# Mutating a minibinder against a Burkholderiaceae DUF4952 protein

The target is a DUF4952 domain-containing protein from Burkholderiaceae.

Target sequence: MKWLVNAMLSCCLAVVSAGTTSHAGETSNVHAKTVQRQPSLACGNHCDERPEPPLSCGDYLKQIGRQHWKLTFLKCKPVMMDAPKIPGFEAIYRVDGSHLDEVDTWLTTWADWKRLRFSCCQWDAPEGFYRDKSGSEYIINMGADAYVNGHMIDQRKDFAKLPFAILTVTHYLYSP

Starting binder sequence: MIVRILFSYYDADGDEHEYDVTGELTDDDGDTTARILSIKDEDGNDVTVDDDHEPVIIYQLRNA

Backbone model:
């Protein structure tokens, strides 16, 4: 479940996932191995601006020195902010439910992160933010579906019953 | 009343899944109930969803 586009629970800006619904007119061709030349991405109002590094998809937590041993890096993919149209990249990680409280708390030690809250029918939080020492900016999101095997997991003490949570770290090439 | 939502989730492999859901809301004396009329994938094909997703979709339809 996309934590940022849940209509009921989303008081947060839906800054992620615009690229997964794009089938026409937009090019989401940017991969880690092709990003150096940034082909035909829509730039909206930013066509005269230099993009902000990192200019390629990758394991952003590793690159910025914010690794956690209970995070599994799954992939990085191109994304597009929907309004305004701003291309970027999204690094995706998995957290086992048994370590979710630890990771959730660890995020607060270095990012502007408010910790997960339950609101039917998911765990999520307002977008987190981090600016690294080089000035590059990252948007942090984490969430988990709370309805598991016919039960609503609505207490933090029961995080271990969640099969997993997804952590995303997003870098947009331009500022809105 | 007919409502439409985008229902989405990340699976355990980090793949994002999006569905276009059409539902019907019925108001029974201040109690809104929802039922799913169709669920379509990105290509417009009718699909079914995991049993754990249906209650979440119903909740989202009621609060769209």
């Amino acid at each position: 479940m996309k934590w940022l586009v849940n209509a009921m629970l989303s008081c947060c800006l839906a800054v992620v996932s615009a690229g997964t619904t794009s089938h026409a007119g937009e090019t989401s061709n940017v991969h880690a191995k092709t990003v150096q030349r940034q082909p035909s991405l829509a730039c909206g109002n930013h066509c005269d601006e230099r993009p902000e590094p990192p200019l390629s998809c990758g394991d952003y937590l590793k690159q910025i020195g914010r690794q956690h041993w209970k995070l599994t890096f799954l992939k990085c993919k191109p994304v597009m902010m929907d309004a305004p149209k701003i291309p970027g990249f999204e690094a995706i990680y998995r957290v086992d439910g048994s370590h979710l409280d630890e990771v959730d708390t660890w995020l607060t030690t270095w990012a502007d992160w408010k910790r997960l809250r339950f609101s039917c029918c998911q765990w999520d939080a307002p977008e987190g933010f981090y600016r690294d020492k080089s000035g590059s900016e990252y948007i942090i999101n984490m969430g988990a579906d709370a309805y598991v095997n016919g039960h609503m997991i609505d207490q933090r003490k029961d995080f271990a019953k969640l099969p997993f949570a997804i952590l995303t770290v997003t870098h947009y090439l331009y500022s809105p | 009343m007919i409502v439409r939502i985008l229902f989405s989730y990340y699976d355990a492999d980090g793949d994002e899944h999006e569905y276009d859901v059409t539902g019907e809301l019925t108001d029974d004396d201040g109690d809104t109930t929802a039922r799913i009329l169709s669920i379509k994938d990105e290509d417009g094909n009718d699909v079914t969803v995991d049993d754990d997703h249906e209650p979440v979709i119903i909740y989202q339809l009621r609060n769209a």

Every structure here, and every gain, loss or lack of change in binding, is computed rather than measured.

1. The first candidate is Y10I+V56L. In the binder's first strand, Tyr10 hydrogen-bonds to target Glu90 and rests against Ile92 and Ile166; in its helix, Val56 contacts target Cys121. Predicted binding is greatly reduced, and the binder cannot be placed reliably. Losing the tyrosine's ring and hydroxyl is the more drastic change and the likelier cause, though neither mutation is tested alone.

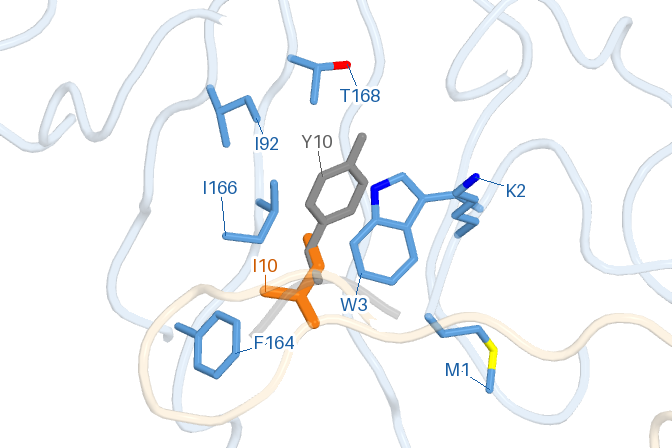
Y10I laid onto the parent's pose, with the old side chain gray, the new one orange and target residues, including Ile92 and Ile166, blue. Dashes in these pictures mark polar contacts in a single prediction; only those that persist from model to model count as bonds in the text.

2. In A12M+H53Y, the binder's loop residue Ala12 contacts target Phe164 and makes a backbone hydrogen bond to Arg94, while its helical His53 grazes target Asp145. The candidate is expected to be a weaker binder. Both new residues keep these contacts, but the binder shifts and its Asp52 leaves target Val148. The added bulk may alter how it sits.

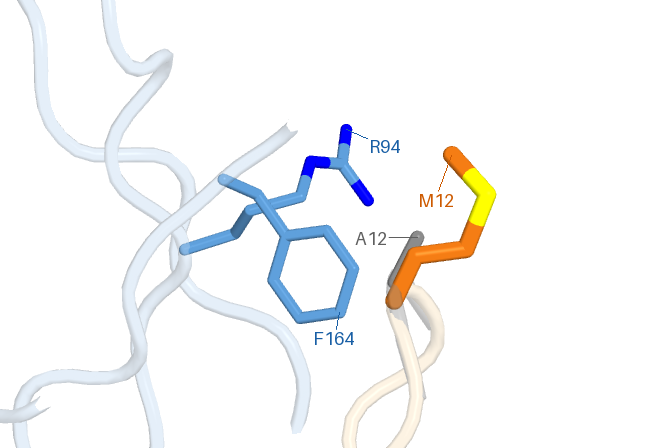
A12M beside target Arg94 and Phe164.

3. V56F+Q60R changes two helix residues: Val56, which lies against target Cys121, and Gln60, which has no consistent partner. Predicted binding is essentially unchanged. Phe56 reaches target Leu4, Cys120, Cys121 and Gln122, and Arg60 meets target Asn6, so touching more of the target does not guarantee a gain. The starting design remains the parent sequence.

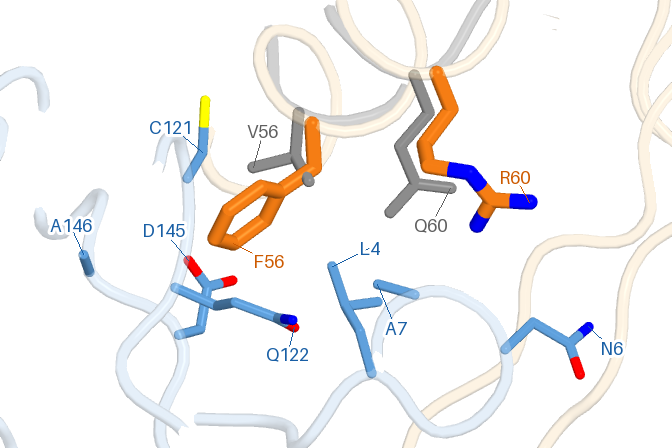
V56F+Q60R with target Leu4, Asn6, Cys121 and Gln122.

4. D51K+Y59D replaces binder Asp51, in slight contact with target Tyr147, and Tyr59, which lies over target Cys120 and Cys121. Predicted binding is improved, and this becomes the parent sequence. Both new residues touch those same partners only lightly, but binder His53 gains a hydrogen bond to target Asp145. That bond or the redistribution of charge along the helix may help; neither mutation can be credited separately.

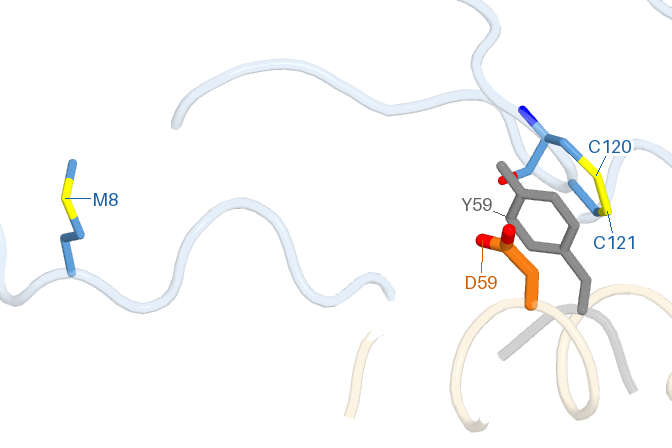
Y59D near target Cys120 and Cys121.

5. Next, A12P+P55N alters binder Ala12, the partner of target Arg94 and Phe164, and the helix residue Pro55, which sits against target Tyr147. The result is a reduction in predicted binding. Both positions retain their partners, and binder Asp59 settles against target Cys121, so the contacts do not explain the loss. Proline may constrain the loop, or polar asparagine may suit the target's aromatic ring less well.

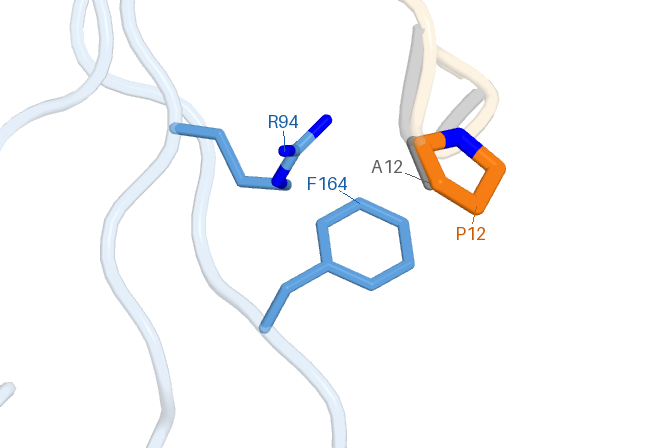
A12P beside target Arg94 and Phe164.

6. D50S+P55N pairs the same replacement of Pro55, beside target Tyr147, with a mutation of binder Asp50, a loop residue without lasting target contact. A weaker binder is expected. The pose shifts, although Ser50 stays free and Asn55 still meets Tyr147. P55N is common to this candidate and the previous one, which suggests a preference for a nonpolar side chain there.

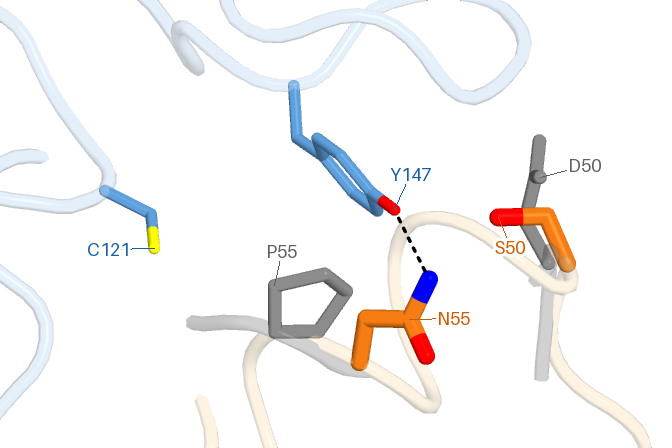
D50S+P55N with target Cys121 and Tyr147.

7. D13N+K51A removes two binder charges. Asp13, in the loop, brushes target Leu74, Lys75 and Arg94, and Lys51 brushes target Tyr147. Predicted binding stays about the same, and the parent sequence is retained. Asn13 and Ala51 make the same faint contacts. Neither charge seems essential, so the gain in candidate 4 probably does not depend on the lysine itself.

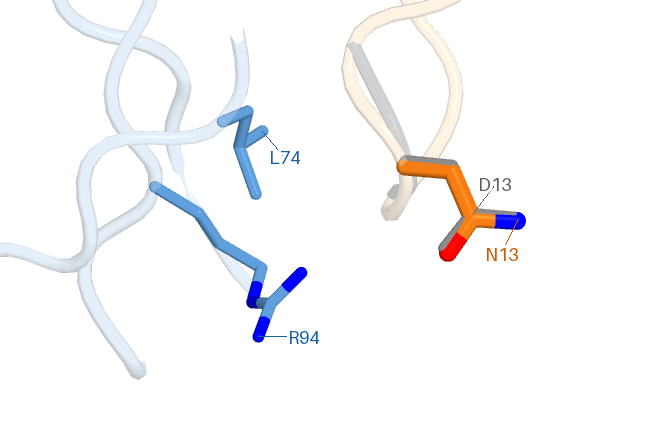
D13N near target Leu74 and Arg94.

8. In P55D+Q60K, charged residues replace binder Pro55, against target Tyr147, and Gln60, which in this parent just reaches target Leu4. Predicted binding is reduced. Asp55 stays on Tyr147 and Lys60 skims target Gln122. The helix gains contacts with target Cys121, Tyr147 and Asn149, but its His53 loses the hydrogen bond to target Asp145. That loss, or a carboxylate beside the aromatic ring, may outweigh the additions.

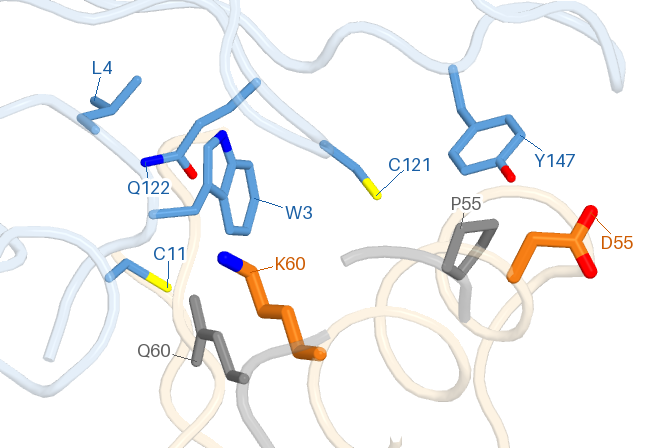
P55D+Q60K with target Leu4, Gln122 and Tyr147.

9. Y10K+D13P changes binder Tyr10, which now contacts target Lys2, Ile92, Ile166 and Thr168 while bonding to Glu90, and binder Asp13, loosely beside target Leu74, Lys75 and Arg94. This candidate is expected to be a much weaker binder. No dependable bound arrangement emerges. Lysine probably cannot replace a ring on this largely nonpolar surface, and proline may also distort the loop.

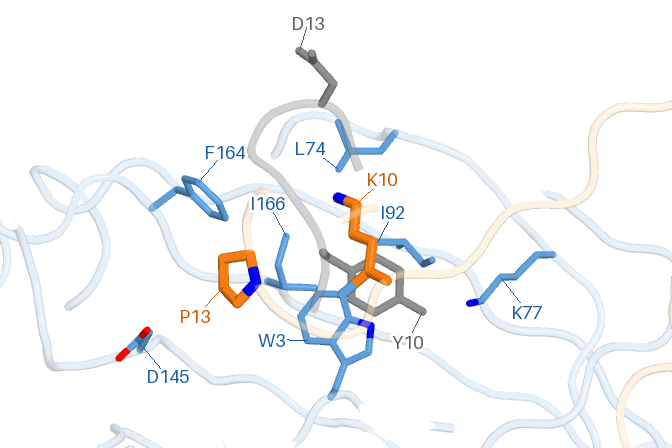
Y10K+D13P with target Leu74, Ile92, Phe164 and Ile166.

10. Y10N+D13E revisits the same binder residues, Tyr10 with its packing and bond to target Glu90, and Asp13 with its light contacts. Here predicted binding is reduced. Glu13 behaves like the aspartate, but Asn10 only grazes target Phe164 and Ile166. The binder shifts, and its His53 no longer bonds to target Asp145. Since D13E is conservative, the missing tyrosine is the likely cause.

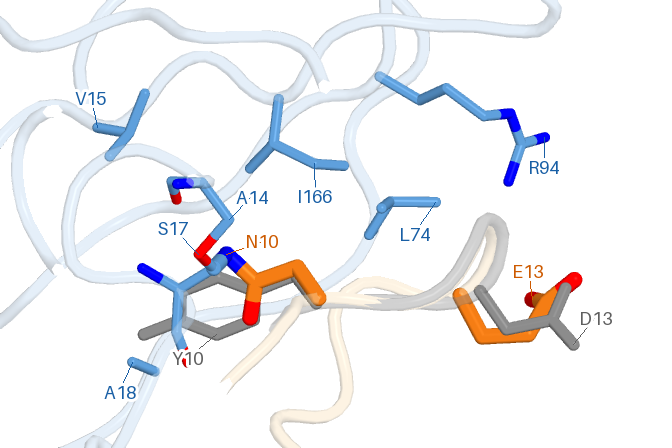
Y10N+D13E near target Leu74, Arg94 and Ile166, with the parent laid onto the new pose.

11. G14W+V56F enlarges two binder residues. Gly14, in the second strand, lightly touches target Leu74, Lys75 and Ile92, and Val56 contacts target Cys121. Predicted binding is sharply reduced, leaving no trustworthy model of the complex. Because V56F is tolerated in candidate 3, suspicion falls on tryptophan, which may find no room where the glycine approaches the target.

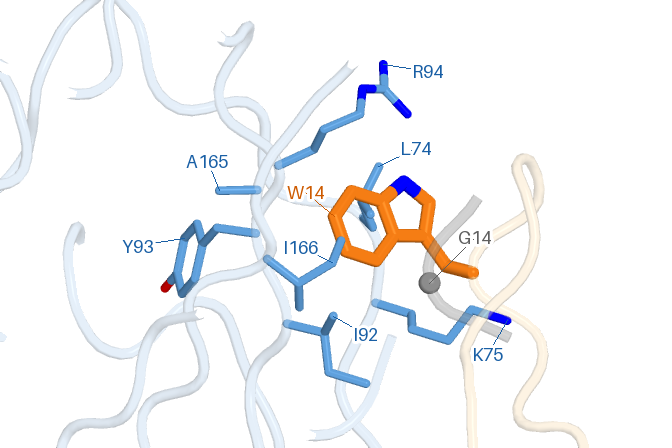
G14W laid onto the parent's pose, beside target Leu74, Lys75 and Ile92.

12. D13R+D15R reverses two binder charges. Asp13 lies near target Leu74, Lys75 and Arg94, and Asp15, in the second strand, forms a salt bridge with Lys75. A far weaker binder is expected, and its position on the target is uncertain. The arginines remove the acidic half of the bridge and probably repel this positively charged patch.

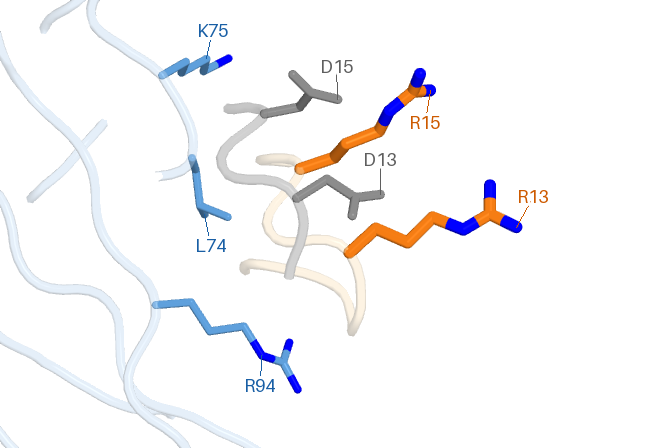
D13R+D15R with target Leu74, Lys75 and Arg94.

13. A12D+G14L replaces binder Ala12, which meets target Arg94 and Phe164, and Gly14, close to target Leu74, Lys75 and Ile92. There is a large reduction in predicted binding, with no reliable pose to inspect. Leucine may crowd the target as proposed for tryptophan, although placing a charge against Phe164 could also be costly.

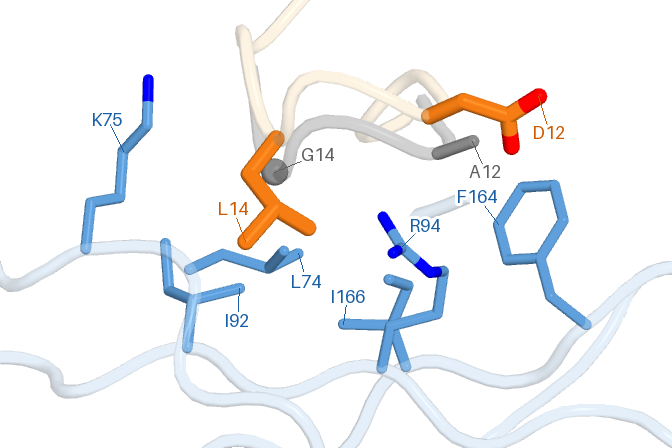
A12D+G14L laid onto the parent's pose, with target Leu74, Ile92, Arg94 and Phe164.

14. A12G+G14H removes the binder's methyl group beside target Phe164 and adds a ring where Gly14 skirts target Leu74, Lys75 and Ile92. Predicted binding is greatly reduced, and the complex cannot be modelled with confidence. Three different replacements of Gly14 now share this outcome. Each has a companion mutation, but together they suggest that glycine's small size or backbone freedom is needed.

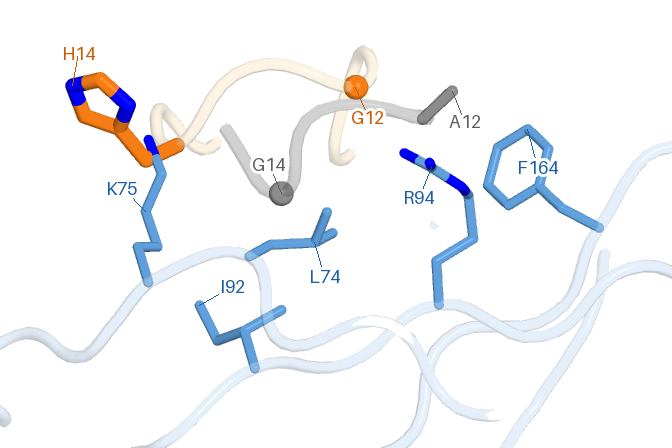
A12G+G14H laid onto the parent's pose, with target Lys75, Ile92, Arg94 and Phe164.

15. D11I+K51I puts isoleucine at two marginal binder positions: Asp11, in the first strand near target Phe164 and Ile166, and Lys51, near target Tyr147. The candidate is expected to bind more weakly. Neither isoleucine makes more than a glancing contact, the pose shifts, and binder His53 loses its bond to target Asp145. The added hydrophobic surface apparently finds no packing to offset that disturbance.

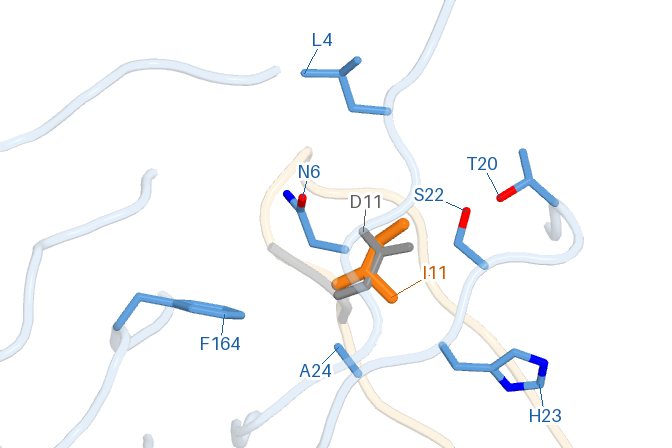
D11I with target residues including Phe164, and the parent laid onto the new pose.

16. P55L+V56S changes neighbors in the binder's helix, Pro55 against target Tyr147 and Val56 against target Cys121. A stronger binder is expected, and both mutations enter the parent sequence. Leu55 contacts target Tyr147 and Gly150, while Ser56 only brushes Cys121 and Tyr147. In the shifted pose, binder Asp59 rests on Cys121 and hydrogen-bonds to Tyr147, although binder Tyr10 leaves target Ile92. A larger nonpolar residue beside a smaller neighbor may let the helix fit these target loops better.

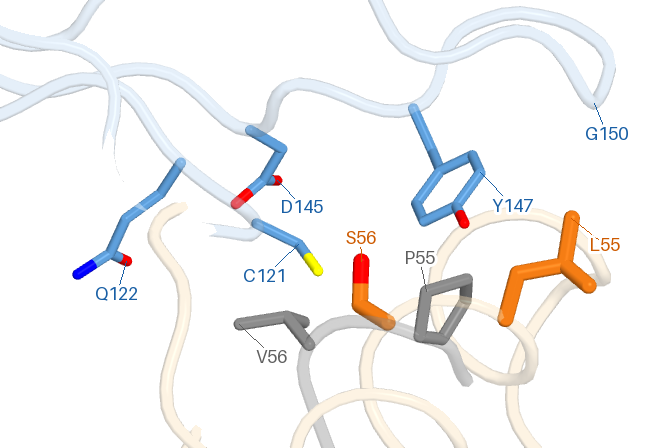
P55L+V56S with target Cys121, Tyr147 and Gly150.

17. D52H+S56V restores valine in place of the lightly engaged Ser56 and replaces binder Asp52, which lies along target Tyr147, Val148 and Asn149 and hydrogen-bonds to the backbone of Asn149 and Gly150. Predicted binding is reduced. The binder adopts a different pose, with Val56 on target Cys121 and His52 against target Asp145 and Tyr147. The backbone bonds are gone, probably because histidine cannot mimic a compact carboxylate accepting hydrogen bonds from the loop.

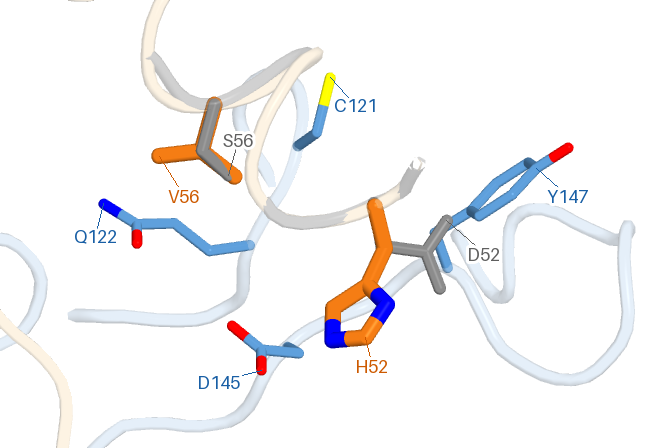
D52H+S56V near target Cys121, Asp145 and Tyr147, with the parent laid onto the new pose.

18. Q60K+N63M alters Gln60 and Asn63, toward the end of the binder's helix, where neither holds a steady contact with the target. Predicted binding is improved, making this the new parent sequence. The pose shifts, Met63 rests on target Cys120, and Lys60 lightly touches target Cys120, Cys121 and Gln122. Methionine's flexible, nonpolar side chain plausibly extends the interface, though its effect is not separated from the lysine's.

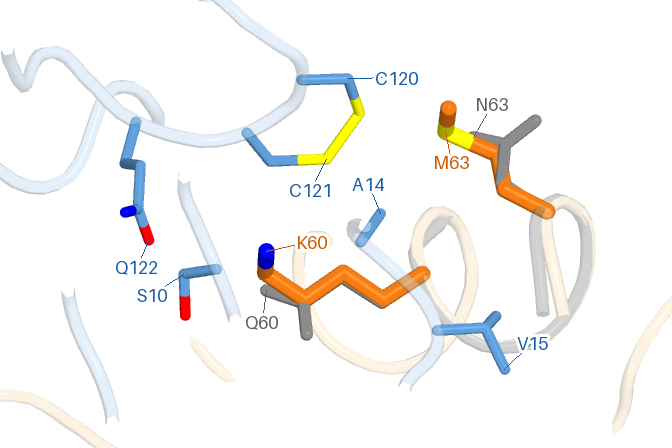
Q60K+N63M near target Cys120, Cys121 and Gln122, with the parent laid onto the new pose.

19. L55E+D59Q replaces binder Leu55, which contacts target Tyr147 and Gly150, and Asp59, which lies against target Cys120, Cys121 and Tyr147 and hydrogen-bonds to that tyrosine. This is expected to be a weaker binder. As the pose shifts, Glu55 keeps only Tyr147 and Gln59 only Cys121. Poorer nonpolar packing and the lost hydrogen bond may both contribute.

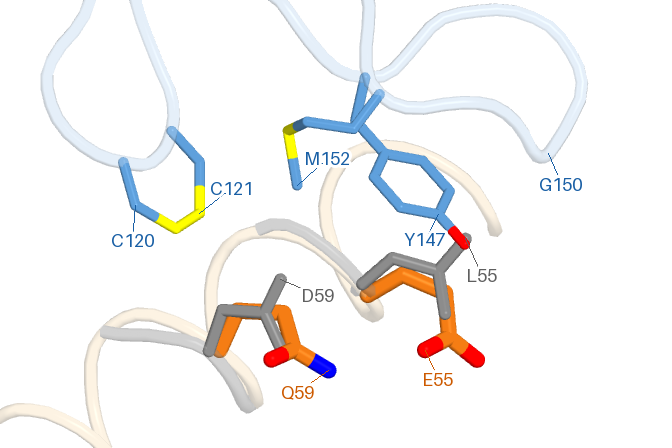
L55E+D59Q with target Cys120, Cys121, Tyr147 and Gly150.

The best design overall is candidate 18, which carries D51K+P55L+V56S+Y59D+Q60K+N63M and is expected to be a much stronger binder than the starting design.

Final binder sequence: MIVRILFSYYDADGDEHEYDVTGELTDDDGDTTARILSIKDEDGNDVTVDKDHELSIIDKLRMA

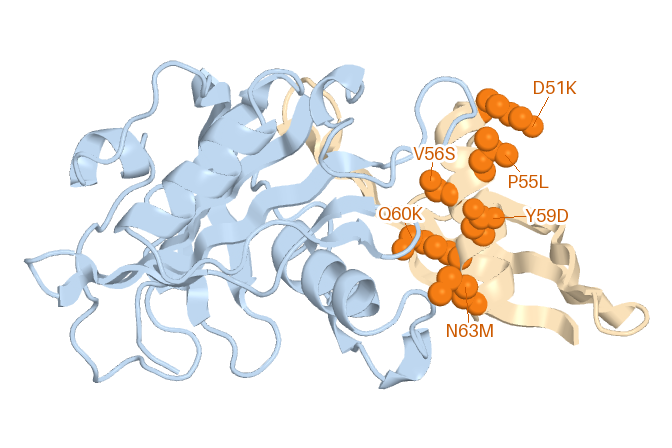
The final complex, with the target pale blue, the binder pale orange and side chains that differ from the start as orange spheres.

The predictions favor a binder that engages two regions of this target. Against the target's strands, they favor the original residues: Tyr10, whose ring lies on target Ile166 and Thr168 and which hydrogen-bonds to Glu90; a small Ala12 beside target Arg94 and Phe164; and glycine at position 14. The acidic binder residues Asp15 and Glu16 pair with target Lys75 and Lys77, although Glu16 is never varied.

Against the target's loops, the favored helix has Asp52 bonding to the backbone of target Asn149 and Gly150, His53 bonding to target Asp145, and Asp59 bonding to target Tyr147. Nonpolar Leu55 and Met63 cover target Tyr147 and Cys120, respectively, while binder position 56 accepts more than one kind of side chain. Because the mutations come in pairs, these individual preferences remain inferences.

The predictions disfavor removing the ring at binder position 10, adding bulk at 14, making 13 and 15 both positive, giving up the carboxylate at 52, and placing a polar or acidic residue at 55.